Designing a minibinder against a Planktothricoides HPt domain

The target is an HPt domain-containing protein from Planktothricoides.

Target sequence: MINPHRWAEISGGDKAFEIKLLAIYLEQTEGYLADLKKGLINYYAVLVAKLAHQIKGASANVGIEDIAEIARSLQANAKSHHIKVADGLIGELNQLNSLLQQLKNYVADLKLRNGSSAEYREHLGKISRWQTT

Starting binder sequence: MKAKVLGVRIRPIKDENGNPVDLLITIIFLAKDDDGDPSFYVKPVRIKGFKVLNEEDKKKAEKIADEIVKEIEKQ

Predicted structure:
């Protein structure tokens, strides 16, 4: 699910930061997925492909490779003229929903193991949070 | 849309003995991709040899992070 080499590069093992990063990722990606579902219902293939691309990019940047691969496939299938075969695209959408739920459960487990729920959803447009330890 | 920084993390990278050796600045931001669509980015910036040993070094590191944020938000 999460690429450990990418996470070492990003966080250096700072679990509070990892939880915060995953919370931001989940908020953005759930938003993309909701809009993707609307595009699918309305047969907007270009919009579906664009939103799948955004999910792929965000997931790859964080190192969540399973979600990135399904999003890549969804983007490719939406770009083909086969959007009329909605059952295949709905299947991939359901896979994305399932993996996002698994990731939400994983984040909940991280919070329990690390004993802190404070500041996980805080969006800091501000500079600097020093790691004191 | 212009780039929007969502979060910044500054931390020293330490060797196996706990001595600082590098600085890592990680920026989380939204920006347009090559196709003009909003996209989510996590950018680590490693400054090799920057050792944070005192409060003056922390202030320098914060200034560097501020400048990186300004460059990202210009785009």

All structures and binding effects described here were computed, and none was measured.

1. The first mutant carried P44Y in the binder's third strand. The starting design, which served as the reference, had no reliable placement on the target, so P44 had no assignable contacts. Relative to the reference, P44Y weakened the predicted association. The mutant could not be placed either, leaving the result without a structural explanation.

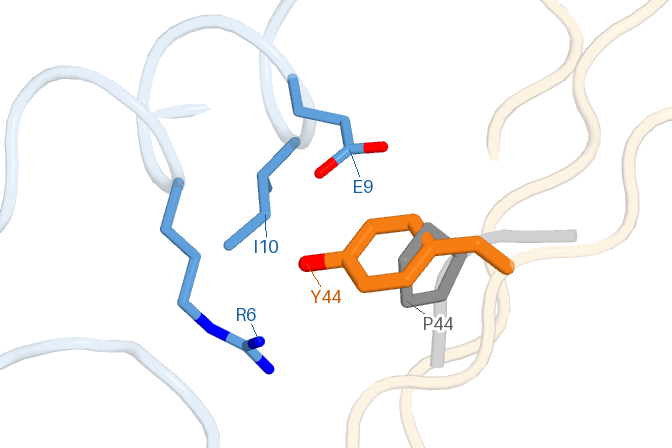
P44Y near target R6, E9 and I10, with the old side chain gray, the new one orange and target residues blue. In every panel, a dashed line is a polar contact in that particular model; the text goes by what most predictions agree on, which may be fewer bonds.

2. I10K+P38I altered the first and third strands, where neither old residue had known contacts. This mutant was predicted to bind more strongly and became the reference. It adopted a defined pose, with K10 against target W130 and the backbone of I38 hydrogen-bonded to target Q54. Replacing proline frees a backbone NH, and lysine's long chain can lie along an aromatic ring, so either change may have helped.

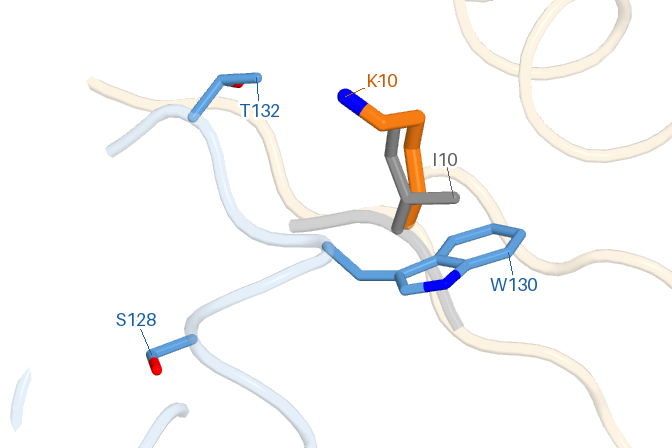
I10K with target S128, W130 and T132.

3. V42D replaced a third-strand valine that packed against target I10 and L21 while its backbone hydrogen-bonded to target R6 and N61. The change strongly disfavored predicted binding. No dependable pose remained, probably because a carboxylate is costly to bury among hydrocarbon side chains and aspartate is a poor strand former.

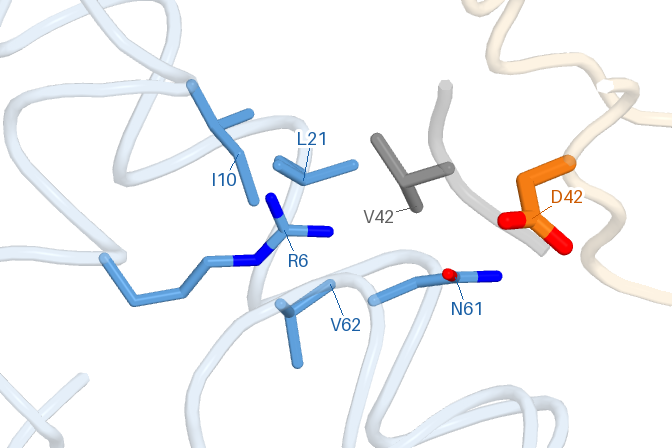
V42D with target R6, I10, L21, N61 and V62.

4. V8A+L23E+I28L+Y41L touched all three strands. Binder V8 had grazed target T132 and T133, and L23 had grazed target W130; I28 had rested on target F17, L21 and I24, and Y41 on target N61. Of the two designs, the better predicted binder was the reference. The mutant lacked a reliable pose, and the loss could not be traced to any one change.

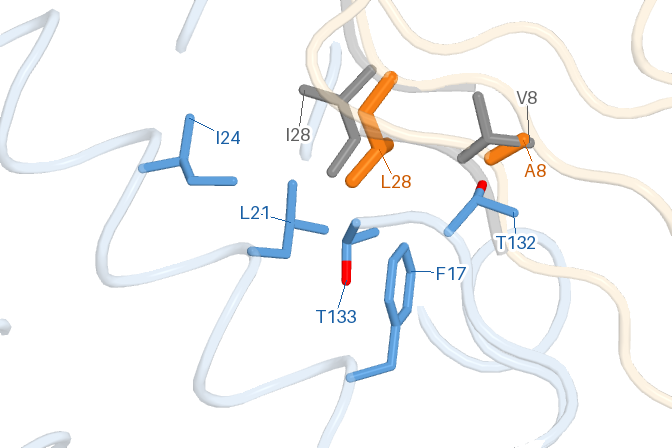
I28L and V8A laid onto the reference pose, with target F17, L21, I24, T132 and T133.

5. V8K changed only the first-strand valine that brushed target T132 and T133. It left the predicted association essentially unaltered, and the reference was retained. K8 found no lasting partner, suggesting that this side chain contributed little.

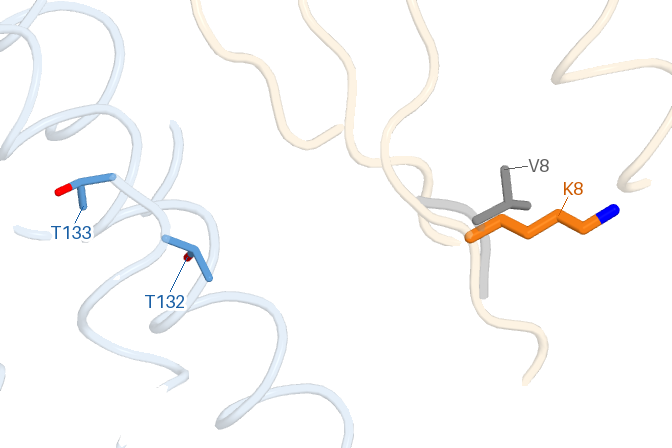
V8K with target T132 and T133.

6. D35S changed a loop aspartate in marginal contact with target H53. The mutant was predicted to bind about as strongly as the reference and was not kept. Serine made the same glancing contact, so the negative charge was apparently unnecessary.

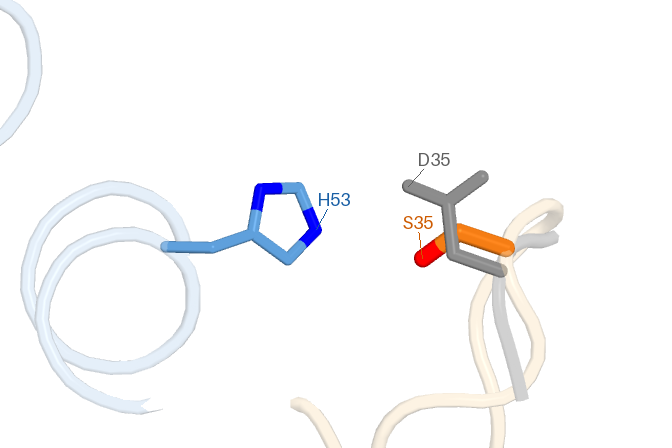
D35S with target H53.

7. K58N replaced a lysine in the binder's helix that lay against target W130. Its influence on computed binding was roughly neutral, and the reference stayed. N58 made no steady contact, and binder K10 and P12 also parted from W130. Packing around that tryptophan seemed to matter little at this stage.

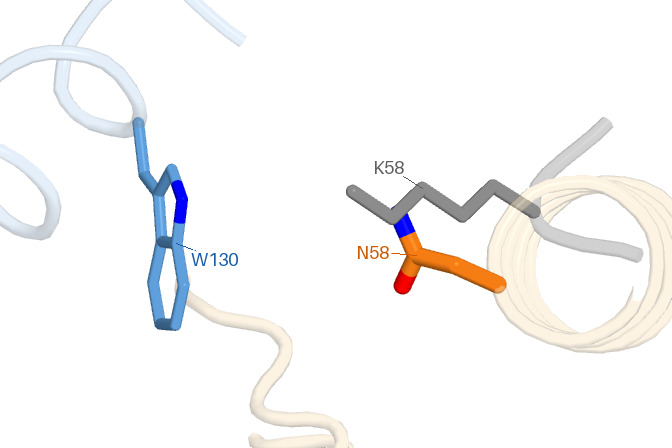
K58N with target W130.

8. S39Q lengthened a third-strand residue that had only skimmed target Y32. The better predicted binder was the mutant, which became the reference. Q39 packed on target G57 and hydrogen-bonded to the backbone of target A58, while the backbone of binder F40 gained a hydrogen bond to target N61. Glutamine probably had the reach to use the helix surface left open by those small target residues.

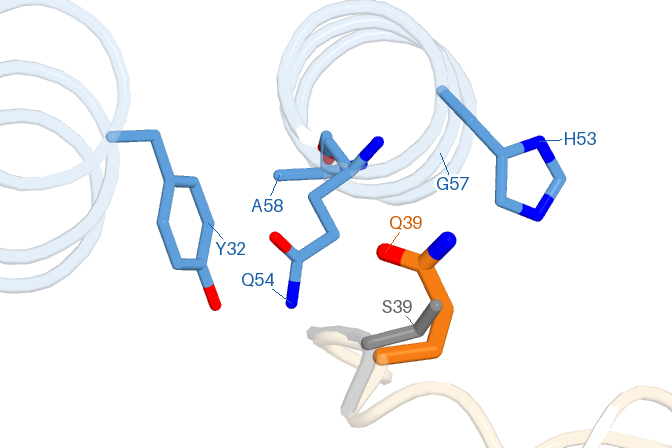
S39Q with target Y32, H53, Q54, G57 and A58.

9. I28L+P44N changed two nonpolar contacts: binder I28 on target F17, L21 and I24, and binder P44 on target E9 and I10. The pair weakened the predicted association. L28 touched target K20 in place of I24, N44 had no steady partner, and binder R9 and R11 lost contacts around target G12 and D14. New interactions, including a salt bridge from binder D37 to target K50, evidently did not compensate.

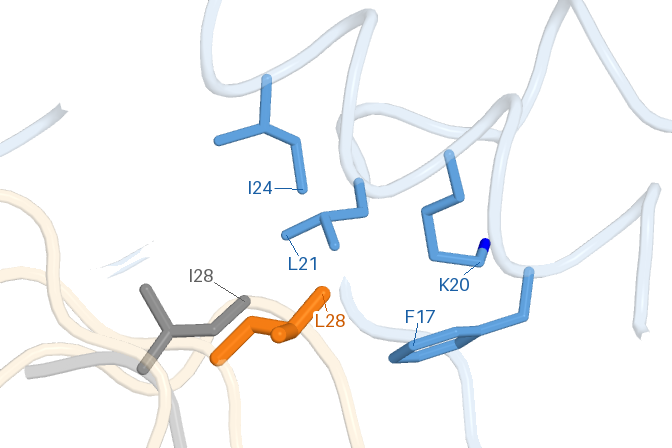
I28L with target F17, K20, L21 and I24.

10. In L6V+L30M+D33T+P44R, binder L6 had lightly touched target I24, and L30 target Q28 and Y32. Binder D33 had hydrogen-bonded to target H53, and P44 had packed on target E9 and I10. The mutant was predicted to bind far less strongly and could not be placed with confidence. Losing the hydrogen bond or the compact proline contact might have contributed, but these effects were not separated.

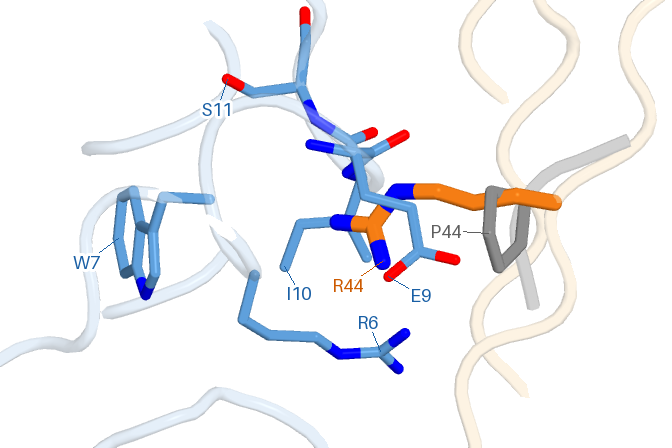
P44R laid onto the reference pose, with target R6, W7, E9, I10 and S11.

11. R9M replaced a first-strand arginine that packed on target D14 and F17, formed a salt bridge with D14 and hydrogen-bonded to the backbone of target S11. The change favored predicted binding and entered the reference. M9 packed on S11, D14 and F17 without either polar bond. An exposed salt bridge often yields little net energy, and a flexible nonpolar chain may have suited the neighboring phenylalanine better.

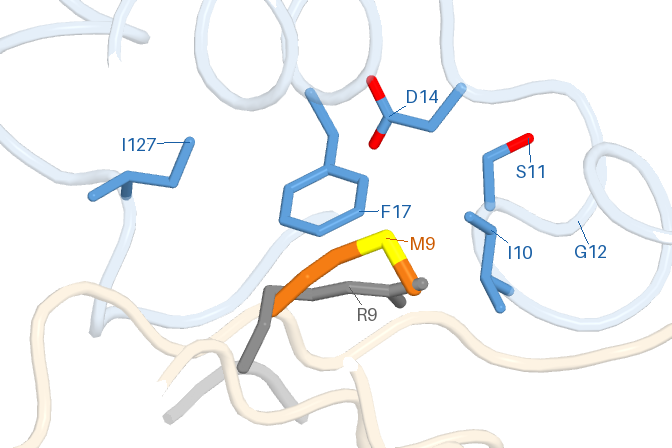
R9M with target I10, S11, G12, D14 and F17.

12. L6F+M9W+I28W+V52I enlarged four binder side chains. L6 had packed on target I24, M9 on target S11, D14 and F17, and I28 on target F17, L21 and I24; V52, in a loop, had no steady contact. The better predicted binder was the reference, by a wide margin. The pose shifted: F6 moved toward the target's C-terminal segment, and binder L30 and F40 lost target Q28 and Y25, respectively. Both new tryptophans reached target F17 and K20, and I52 met target W130, but the combined bulk probably displaced a better fit.

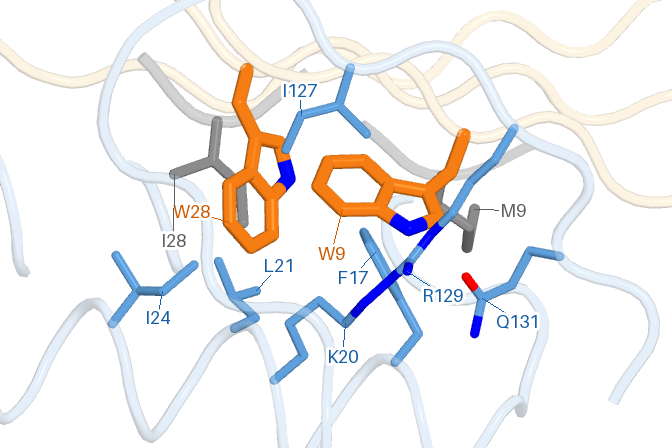
M9W and I28W with target F17, K20, L21, I24, R129 and Q131.

13. I28L was next made alone, at the second-strand isoleucine resting on target F17, L21 and I24. It weakened the predicted association. Leucine kept F17 and L21 but missed I24, as in mutant 9, and binder L6 also lost I24 while L30 and F40 lost target Q28. Since leucine and isoleucine are isomers, shape was the likely cause: branching next to the backbone suits a strand and may have fitted this patch more closely.

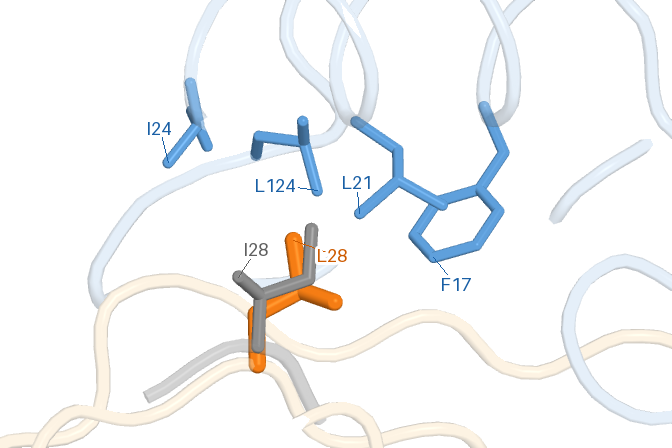
I28L with target F17, L21, I24 and L124.

14. G7Y added a side chain at a first-strand glycine with no steady target contact. The mutant was predicted to bind more strongly and became the reference. Y7 packed on target F17 and K20, and binder V42 gained contact with target N61, although binder L6 left target I24. The ring probably covered unused nonpolar surface, and replacing glycine may also have steadied the strand.

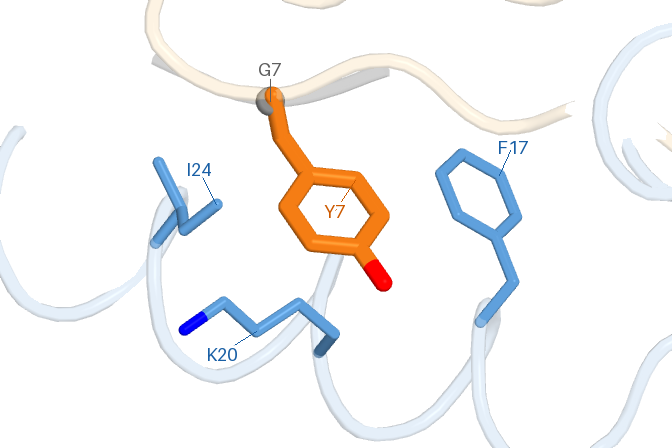
G7Y with target F17, K20 and I24.

15. I38F+F40N altered the third strand. The backbone of I38 had hydrogen-bonded to target Q54. F40 had nestled among target L21, I24, Y25, Q28, A58 and V62, with a backbone hydrogen bond to target N61. The pair strongly disfavored predicted binding. N40 retained only I24 and Q28, hydrogen-bonding to the latter, and the backbone of F38 bonded to target Y32 instead of Q54. Emptying a largely hydrophobic pocket was a plausible cause, although F40N was not tested alone.

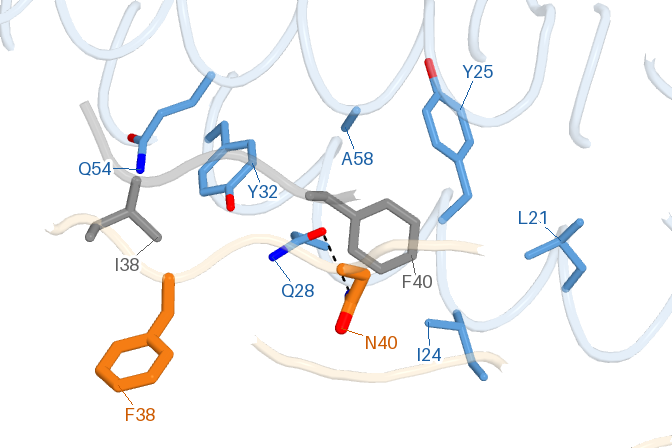
F40N and I38F with target L21, I24, Y25, Q28, Y32, Q54 and A58.

16. In V5I+R11L+F29Y+E62D, only binder R11 had made steady contacts, packing on target G12 and D14 with a hydrogen bond to the G12 backbone and a salt bridge to D14. The better predicted binder was the mutant, and all four changes entered the reference. L11 packed on target G12, D14 and Q131, while D62, in the helix, packed on and hydrogen-bonded to target W130. I5 and Y29 made no lasting contact. Binder V8 and M9 gained target S128 and Q131, respectively, suggesting closer engagement of the target's C-terminal segment, though no single change could be credited.

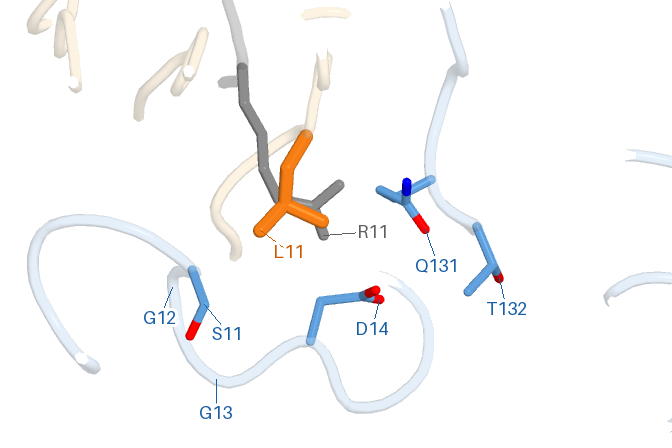
R11L with target S11, G12, D14 and Q131.

17. Y7K+L23F replaced binder Y7, which by now lay against target F17, K20, I24, I127 and R129, and binder L23, which packed on target W130. Relative to the reference, the pair greatly weakened the predicted association. K7 kept only F17 and K20, F23 had no steady contact, and binder V8 lost its backbone hydrogen bonds to target I127 and R129. Either change could have loosened this strand pairing, and lysine may also have been repelled by target K20 and R129.

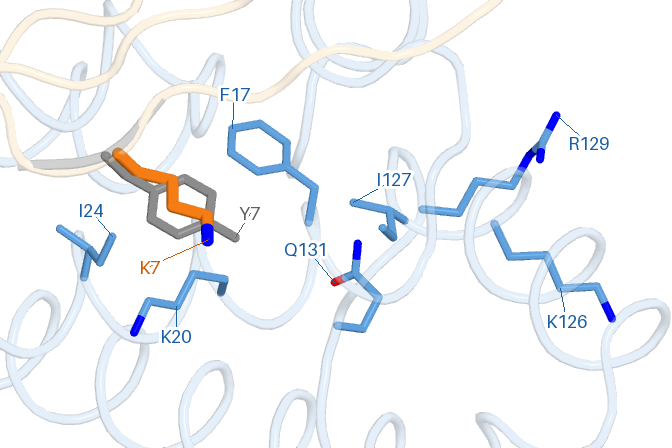
Y7K with target F17, K20, I24, I127 and R129.

The best design overall was mutant 16, carrying V5I+G7Y+R9M+I10K+R11L+F29Y+P38I+S39Q+E62D. It had a confidently modelled interface and was predicted to bind far better than the starting design.

Final binder sequence: MKAKILYVMKLPIKDENGNPVDLLITIIYLAKDDDGDIQFYVKPVRIKGFKVLNEEDKKKADKIADEIVKEIEKQ

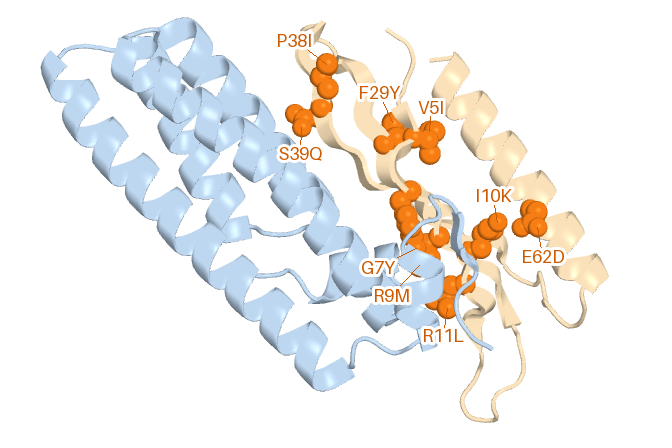
The final complex, with the target pale blue, the binder pale orange and side chains that differ from the start as orange spheres.

The predictions favored a binder that covered the target's helical face with well-fitted nonpolar side chains. Binder position 28 preferred isoleucine against target F17, L21 and I24, and position 42 preferred valine to aspartate beside target I10. A ring at 7 and methionine at 9 suited target F17, while glutamine at 39 reached target G57 and A58. Designs with phenylalanine filling the pocket at 40, proline at 44 and leucine at 11 were also favored, though on less direct evidence.

Backbone hydrogen bonds completed the modelled interface. Binder V8 and K10 paired with target I127, R129 and Q131, and the third strand bonded to target R6, Q54 and N61. Target W130 was surrounded by binder side chains, including L23 and D62, although K58 had seemed dispensable earlier, as had the side chains at 8 and 35. The predictions argued against a charge at 42, leucine at 28 and several bulky replacements at once and, more tentatively, against a small polar residue at 40 or lysine at 7. Salt bridges to target D14 were not needed.